Q: The target is an Ecp2 effector domain-containing protein from Ilyonectria, and the binder is a 63-residue minibinder.

Target: MQFSYLLAMLPMALAAAVAPTEASKGIVFMGPYSINATADEAAEIVKRDGCGSARDLIDRGDIEFLKNGLQNDDPWSVIAVPRLKGIGWYYGTAMVCVRNPYVFADTYVSRWEAGWAIDYISKMCCSNSGTSSGCQGGDCLASGTDGLTLRVWLQTPQDSCLS

Starting design: DIVERNRELLKQYADAPPEELERLGREYLRANGYDPDDDDNEEVREILALFRYIEKMRRRRQA

Co-folded model of the target and the binder:
């Protein structure tokens, strides 16, 4: 044993290195942003769920990481989605966008609901994307905590989610 | 604060049986001095909607 580790002199550095949880590391919240509201709130809400909202394929691992962070790290946190605004979260290539197209009502969405929506979309849409690792994205309905129906997109951060 | 109330109720009822949540919402309202049938009371409507949201979430978690 010809050397003592100088690393034994790092207890102060280790005590200062408190890391955030791995479940949410790198997830970025966006918004609220003004949406360029369509004049027809009903059309956005009544349209069928669809696939292919992303301009580029989304990495499925990024979707899984985003979903797990939203549903396991503070999942019952609710975020306001004011009238004519949108919010979102992204990780890597994956973004969830939640839009409130109503002119008359604010609402709230939980992190759990946003995670549920992108998991639902991924199960509906990713297998038709032409690769095993990529996903075309899509959209579906979700609920505000006050009963309002919202539309949610799984897309890339570079897509125009929010105007 | 509606944000804190909603967060606390979501946490408290997150594991409740989905078939019980309408009844639990009505019991919560009575315990807090509301009439659960007072459709004109915005707070009654909002609290019932939150319990229906939790029911929907529970059924999604089971599916």
């Amino acid at each position: 044993m010809q050397f003592s580790y100088l690393l034994a002199m790092l207890p102060m550095a280790l005590a200062a290195a408190v890391a955030p949880t791995e479940a949410s590391k790198g997830i970025v919240f966006m918004g609220p942003y003004s949406i360029n509201a369509t004049a027809d709130e009903a059309a956005e809400i009544v349209k069928r769920d669809g696939c292919g909202s992303a301009r580029d394929l989304i990495d499925r691992g990024d979707i899984e990481f985003l979903k797990n962070g939203l549903q396991n790290d503070d999942p019952w946190s609710v975020i306001a989605v004011p009238r004519l605004k949108g919010i979102g979260w992204y990780y890597g290539t994956a973004m969830v966008c939640v839009r409130n197209p109503y002119v008359f009502a604010d609402t709230y969405v939980s992190r759990w609901e946003a995670g549920w929506a992108i998991d639902y979309i991924s199960k509906m849409c990713c297998s038709n994307s032409g690769t095993s690792s990529g996903c075309q994205g899509g959209d579906c309905l979700a609920s505000g905590t006050d009963g309002l129906t919202l539309r949610v997109w799984l897309q890339t951060p570079q897509d125009s989610c929010l105007s | 604060d509606i944000v804190e109330r909603n967060r606390e109720l979501l946490k408290q009822y997150a594991d409740a049986p989905p078939e019980e949540l309408e009844r639990l919402g009505r019991e919560y309202l009575r315990a807090n001095g509301y009439d659960p049938d007072d459709d004109d009371n915005e707070e009654v409507r909002e609290i019932l909607a939150l319990f229906r949201y939790i029911e929907k979430m529970r059924r999604r978690r089971q599916a």

How does the binder sit?

A: Its first helix lies against the target's Asp74, Trp76, Val78, Tyr108 and Thr145. Its third helix meets Trp76, Ser110, the helical residues Trp112, Glu113 and Trp116, and the stretch from Ser143 to Asp146. All structures and binding effects here are computed, not measured.

Q: Each round alters the binder's best design so far, the parent. How does Tyr53→Arg change affinity?

A: Predicted affinity falls sharply, and no reliable pose emerges. In the third helix, Tyr53 hydrogen-bonds to the target's Ser110 and rests against Glu113 and Ser143 through Thr145. Flexible, charged arginine probably cannot reproduce that ring's fit.

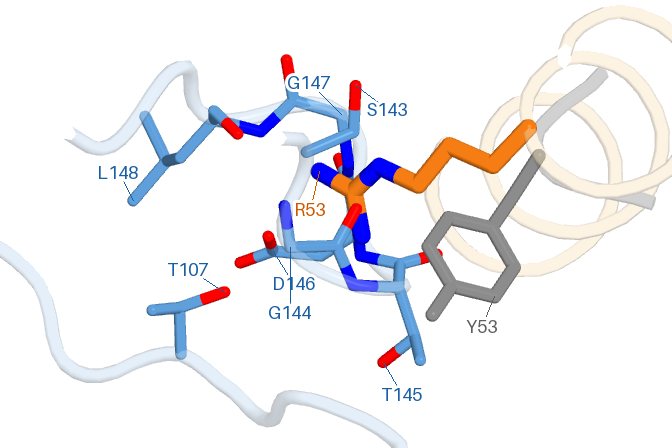
Tyr53→Arg overlaid on the parent's pose near target Ser143 to Asp146, with the old side chain gray, the new orange and target residues blue. Only one of the repeated predictions is pictured each time, with dashes for its possible hydrogen bonds; the discussion ignores those that don't recur across predictions.

Q: Are Val3→Phe, Lys11→Ile and Lys56→Leu together positive, negative or null?

A: Strongly negative, most likely, with the placement uncertain. In the parent, Val3 touches the target's Val78 and Tyr108, Lys11 lies on Trp76, and Lys56 hydrogen-bonds to Ser143. Leucine's side chain cannot make that bond, but any of the three could be responsible.

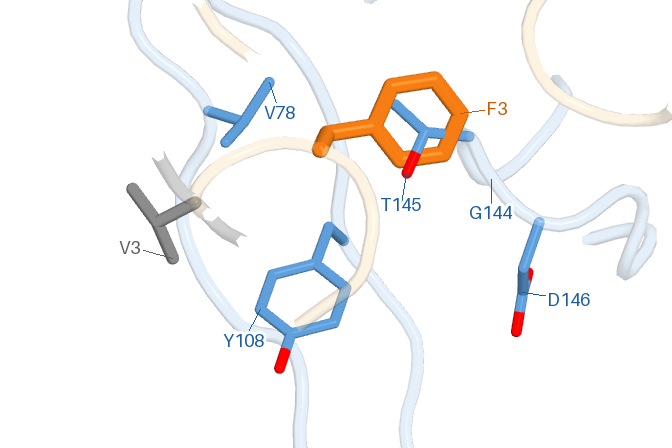
Val3→Phe on the parent's pose, near target Val78 and Tyr108.

Q: Do Asn6→Glu, Leu10→Glu and Arg60→His improve complementarity?

A: No, predicted binding worsens greatly, without a dependable pose. Asn6 hydrogen-bonds to the target's Thr145, Leu10 covers Trp76, and Arg60 lies against Trp112 and Trp116 while forming a salt bridge with Glu113. Adding acids and removing a positive charge may suit this aromatic, acidic surface poorly.

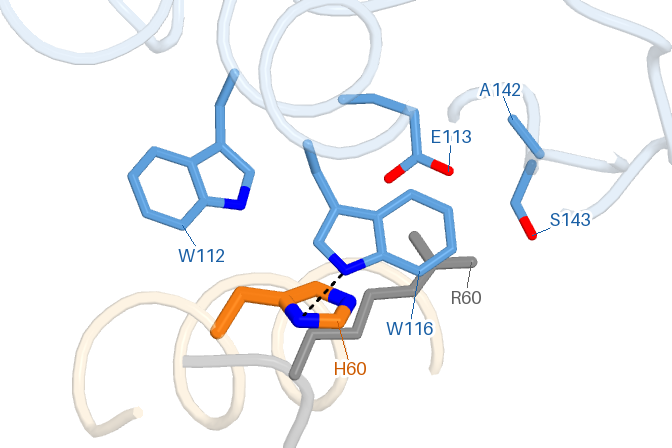
Arg60→His beside target Trp112, Glu113 and Trp116.

Q: Is the variant with Val3→Trp, Arg7→Ile and Arg60→Met an improvement or a regression?

A: A large predicted regression, with no trustworthy pose. The parent's Arg7 leans on the target's Trp76 and pairs with Asp74. Neutral side chains cannot keep that salt bridge or Arg60's, and tryptophan may crowd position 3.

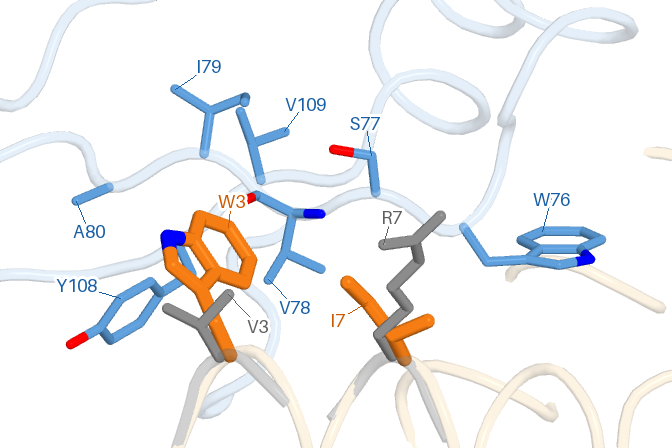
Val3→Trp and Arg7→Ile on the parent's pose, near target Trp76, Val78 and Tyr108.

Q: What happens to binding with Val3→Ile?

A: Predicted binding stays about level, so valine remains. Isoleucine, similarly branched and slightly larger, touches the same target residues, Val78 and Tyr108.

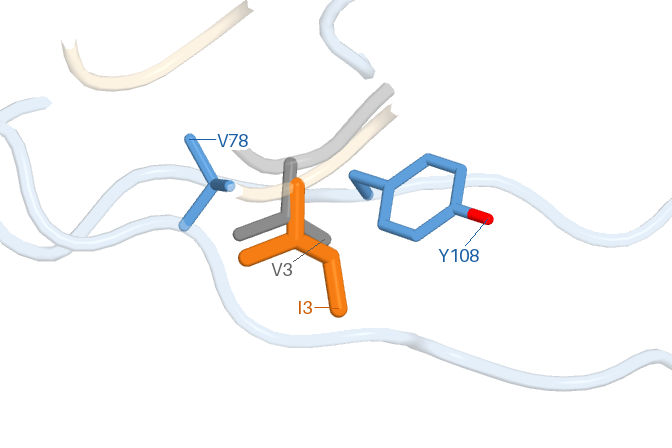
Val3→Ile beside target Val78 and Tyr108.

Q: Could Lys56→Arg, Arg60→Tyr and Arg61→Asp weaken the interaction?

A: Yes, they likely weaken it, and the pose becomes uncertain. Tyrosine cannot form Arg60's salt bridge, and short, acidic aspartate seems a poor replacement for Arg61 against the target's Trp112. Their separate effects, and that of Arg56, are unresolved.

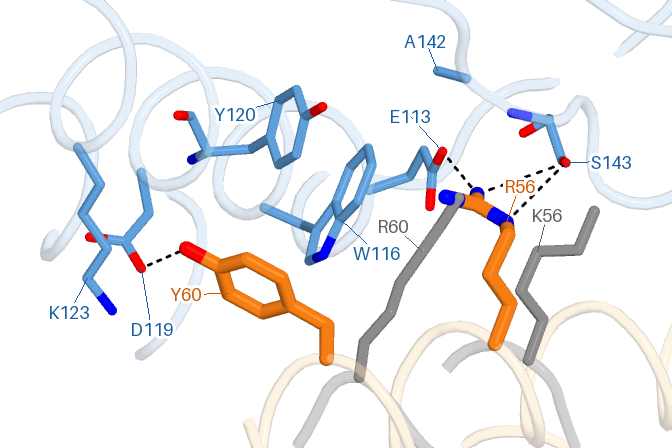
Arg60→Tyr and Lys56→Arg near target Glu113, Trp116 and Ser143.

Q: How does affinity respond to Leu10→Tyr?

A: Predicted affinity drops steeply, leaving no credible pose. Leu10, in the first helix, sits against the target's Trp76. That spot may need a compact nonpolar side chain, with little room for a hydroxyl-bearing ring.

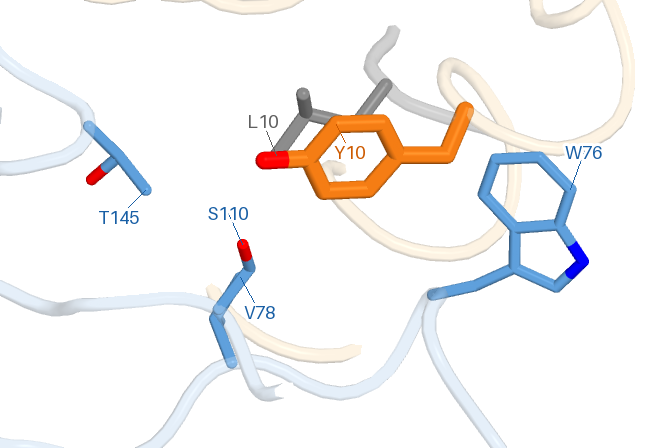
Leu10→Tyr near target Trp76, Val78 and Thr145.

Q: How do Val3→Leu, Arg7→Asn and Tyr53→His rate?

A: Negative, most likely, with no settled pose. Smaller histidine may not span Tyr53's contacts, and asparagine gives up the salt bridge to the target's Asp74. Leucine also changes the shape at position 3, so no single cause stands out.

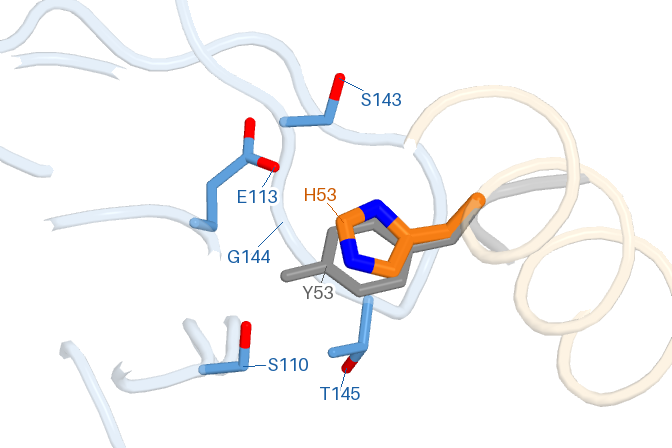
Tyr53→His on the parent's pose, near target Ser110, Glu113 and Thr145.

Q: Does Arg7→Tyr improve the fit?

A: Yes, predicted binding improves, and this becomes the parent. Tyrosine trades the salt bridge for a hydrogen bond to the target's Asp74, keeps the Trp76 contact and adds packing against Asp74 and Ser77. The binder's Asn6 also gains contact with Val78. Broader coverage of this target loop apparently outweighs the lost charge pair.

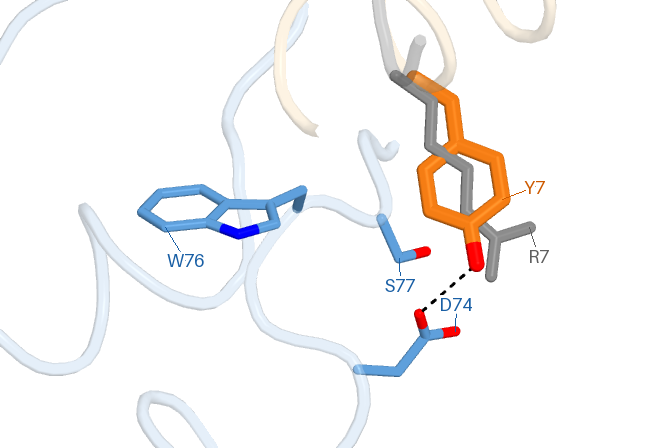
Arg7→Tyr beside target Asp74, Trp76 and Ser77.

Q: Are Tyr7→Lys, Asn41→Asp and Gln62→Ala a step forward or back?

A: A step back, in the predictions. Lysine restores a salt bridge to the target's Asp74 but loses the ring's packing, including against Trp76 and Ser77. Positions 41 and 62 make no lasting target contact before or after, so Lys7 is the likeliest cause, though it is not tested alone.

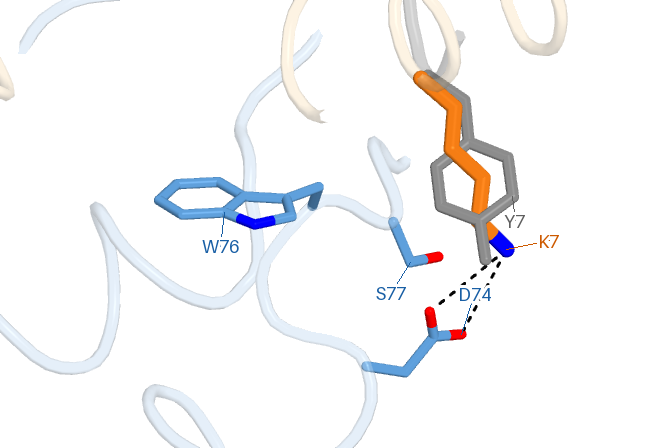
Tyr7→Lys near target Asp74, Trp76 and Ser77.

Q: What does Val3→Met do to binding?

A: Predicted binding decreases. Methionine still touches the target's Val78 and Tyr108, but the binder's Asn6 loses contact with Val78. The longer chain may seat the first helix less snugly than valine or isoleucine.

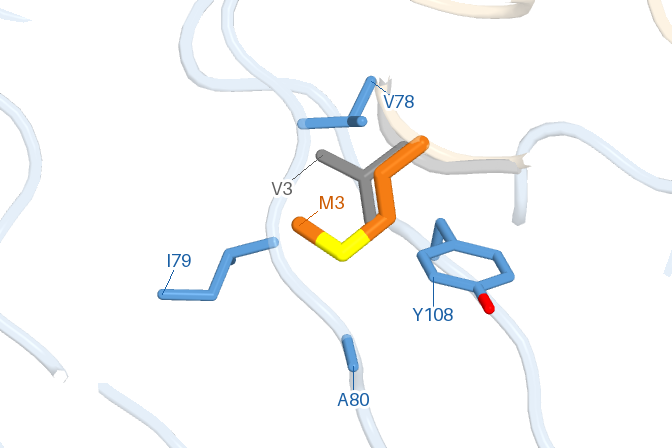
Val3→Met beside target Val78 and Tyr108.

Q: Might Arg61→Met weaken the interaction?

A: Unlikely; it is predicted to strengthen it, and Met61 joins Tyr7 in the parent. Near the end of the third helix, arginine touches only the target's Trp112, whereas methionine also reaches Trp76. A flexible nonpolar chain plausibly fits these rings better.

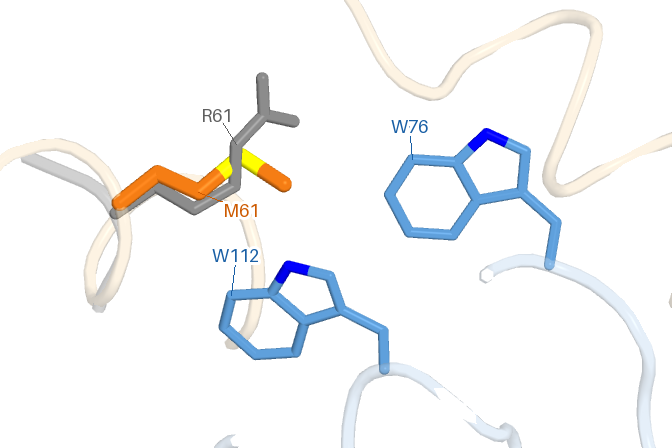
Arg61→Met with target Trp76 and Trp112.

Q: What change in affinity follows Tyr7→Thr, Met57→Tyr and Arg60→Val?

A: Predicted affinity falls steeply, with no convincing pose. Threonine and valine are probably too short to replace the contacts of Tyr7 and Arg60. Tyrosine may also crowd the place where Met57 meets the target's Trp76 and Trp112.

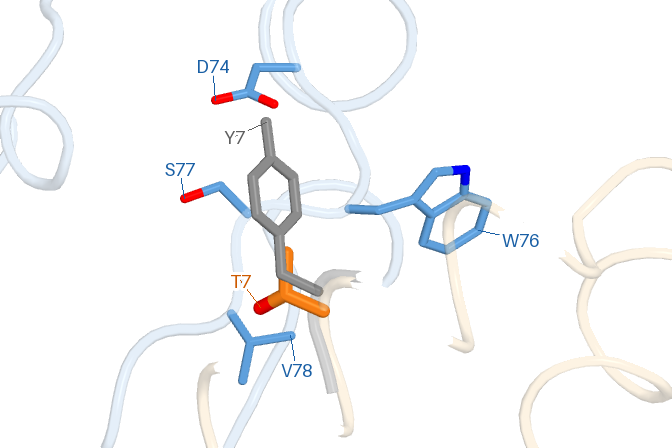
Tyr7→Thr near target Asp74, Trp76 and Ser77.

Q: Is Arg60→Ile alone positive, negative or null?

A: Strongly negative, most likely, and the pose is unreliable. Arginine can lie along the target's Trp112 and Trp116 while pairing with Glu113. Isoleucine lacks both the reach and the charge, a shortfall that may also contribute in the other variants replacing Arg60.

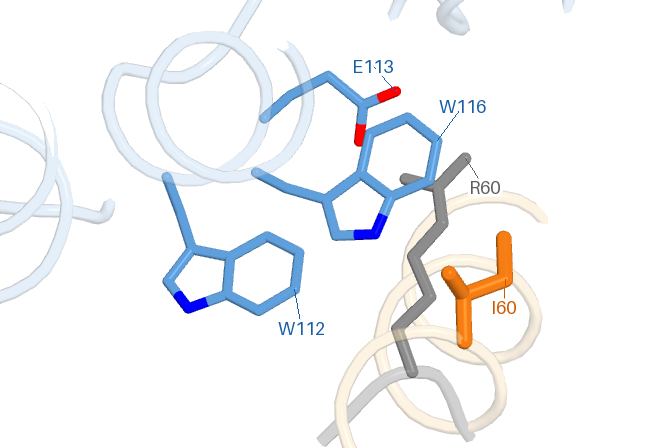
Arg60→Ile on the parent's pose, near target Trp112, Glu113 and Trp116.

Q: Does Ile2→Arg improve complementarity?

A: No, predicted binding worsens greatly. Both side chains touch the target's Tyr108 from the start of the first helix, so the contacts do not explain the loss. Nonpolar isoleucine may simply cover the ring better.

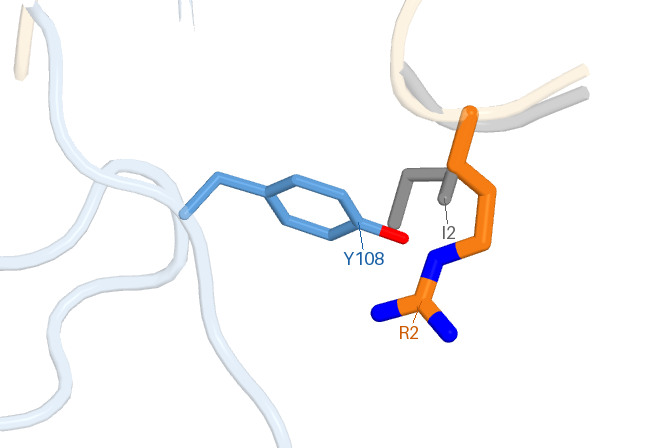
Ile2→Arg near target Tyr108, with the old binder overlaid on the new pose.

Q: Are Asp1→Asn, Asn6→Ser and Glu46→Phe an improvement or a regression?

A: A predicted improvement, and all three are kept. Ser6 retains contact with the target's Val78 but loses the hydrogen bond to Thr145. Glu46 only grazes Thr145, and neither Phe46 nor either residue at position 1 holds a target contact. These contacts do not account for the gain, and no single substitution can be credited.

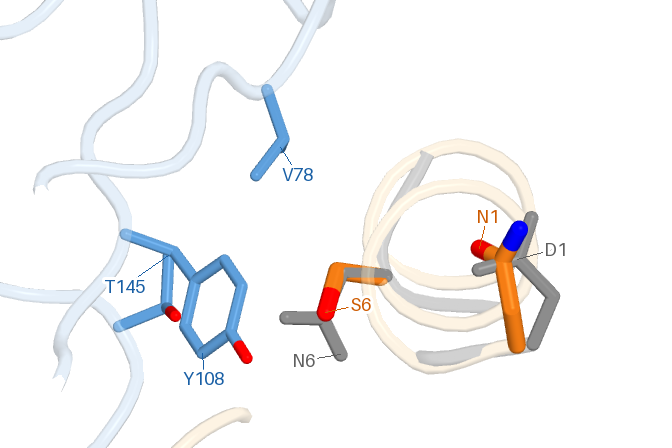
Asn6→Ser and Asp1→Asn near target Val78, Tyr108 and Thr145.

Q: Which design is best overall?

A: The one combining Asp1→Asn, Asn6→Ser, Arg7→Tyr, Glu46→Phe and Arg61→Met. It is predicted to bind far better than the start, with a confidently modelled interface that includes a backbone hydrogen bond between its Leu50 and the target's Thr145.

Final design: NIVERSYELLKQYADAPPEELERLGREYLRANGYDPDDDDNEEVRFILALFRYIEKMRRRMQA

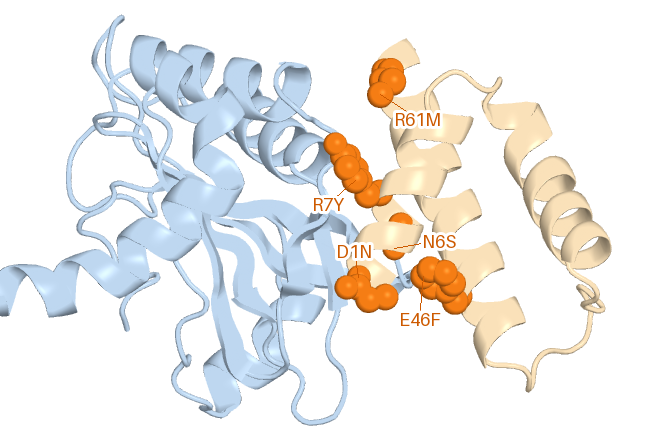
The final complex, target pale blue and binder pale orange, with side chains that differ from the start as orange spheres.

Q: What does this target want from a binder?

A: The predictions favor close packing around its aromatic residues, with well-placed polar contacts. On the binder's first helix, that means nonpolar Ile2 and valine or isoleucine at position 3 against Tyr108, Leu10 against Trp76, and tyrosine at position 7 to cover the loop and hydrogen-bond to Asp74.

On the third helix, they favor Tyr53 against Ser110 and Ser143 through Thr145, methionine at 61 across Trp76 and Trp112, and long, positive Arg60 beside Trp112, Glu113 and Trp116. Met57 and Lys56 also hold contacts, though neither is tested alone.

They disfavor arginine at 2 or 53, methionine at 3, tyrosine at 10 and isoleucine at 60. Charge pairing is best judged site by site: it appears valuable at Glu113, while at Asp74 a hydrogen-bonding ring is predicted to do better.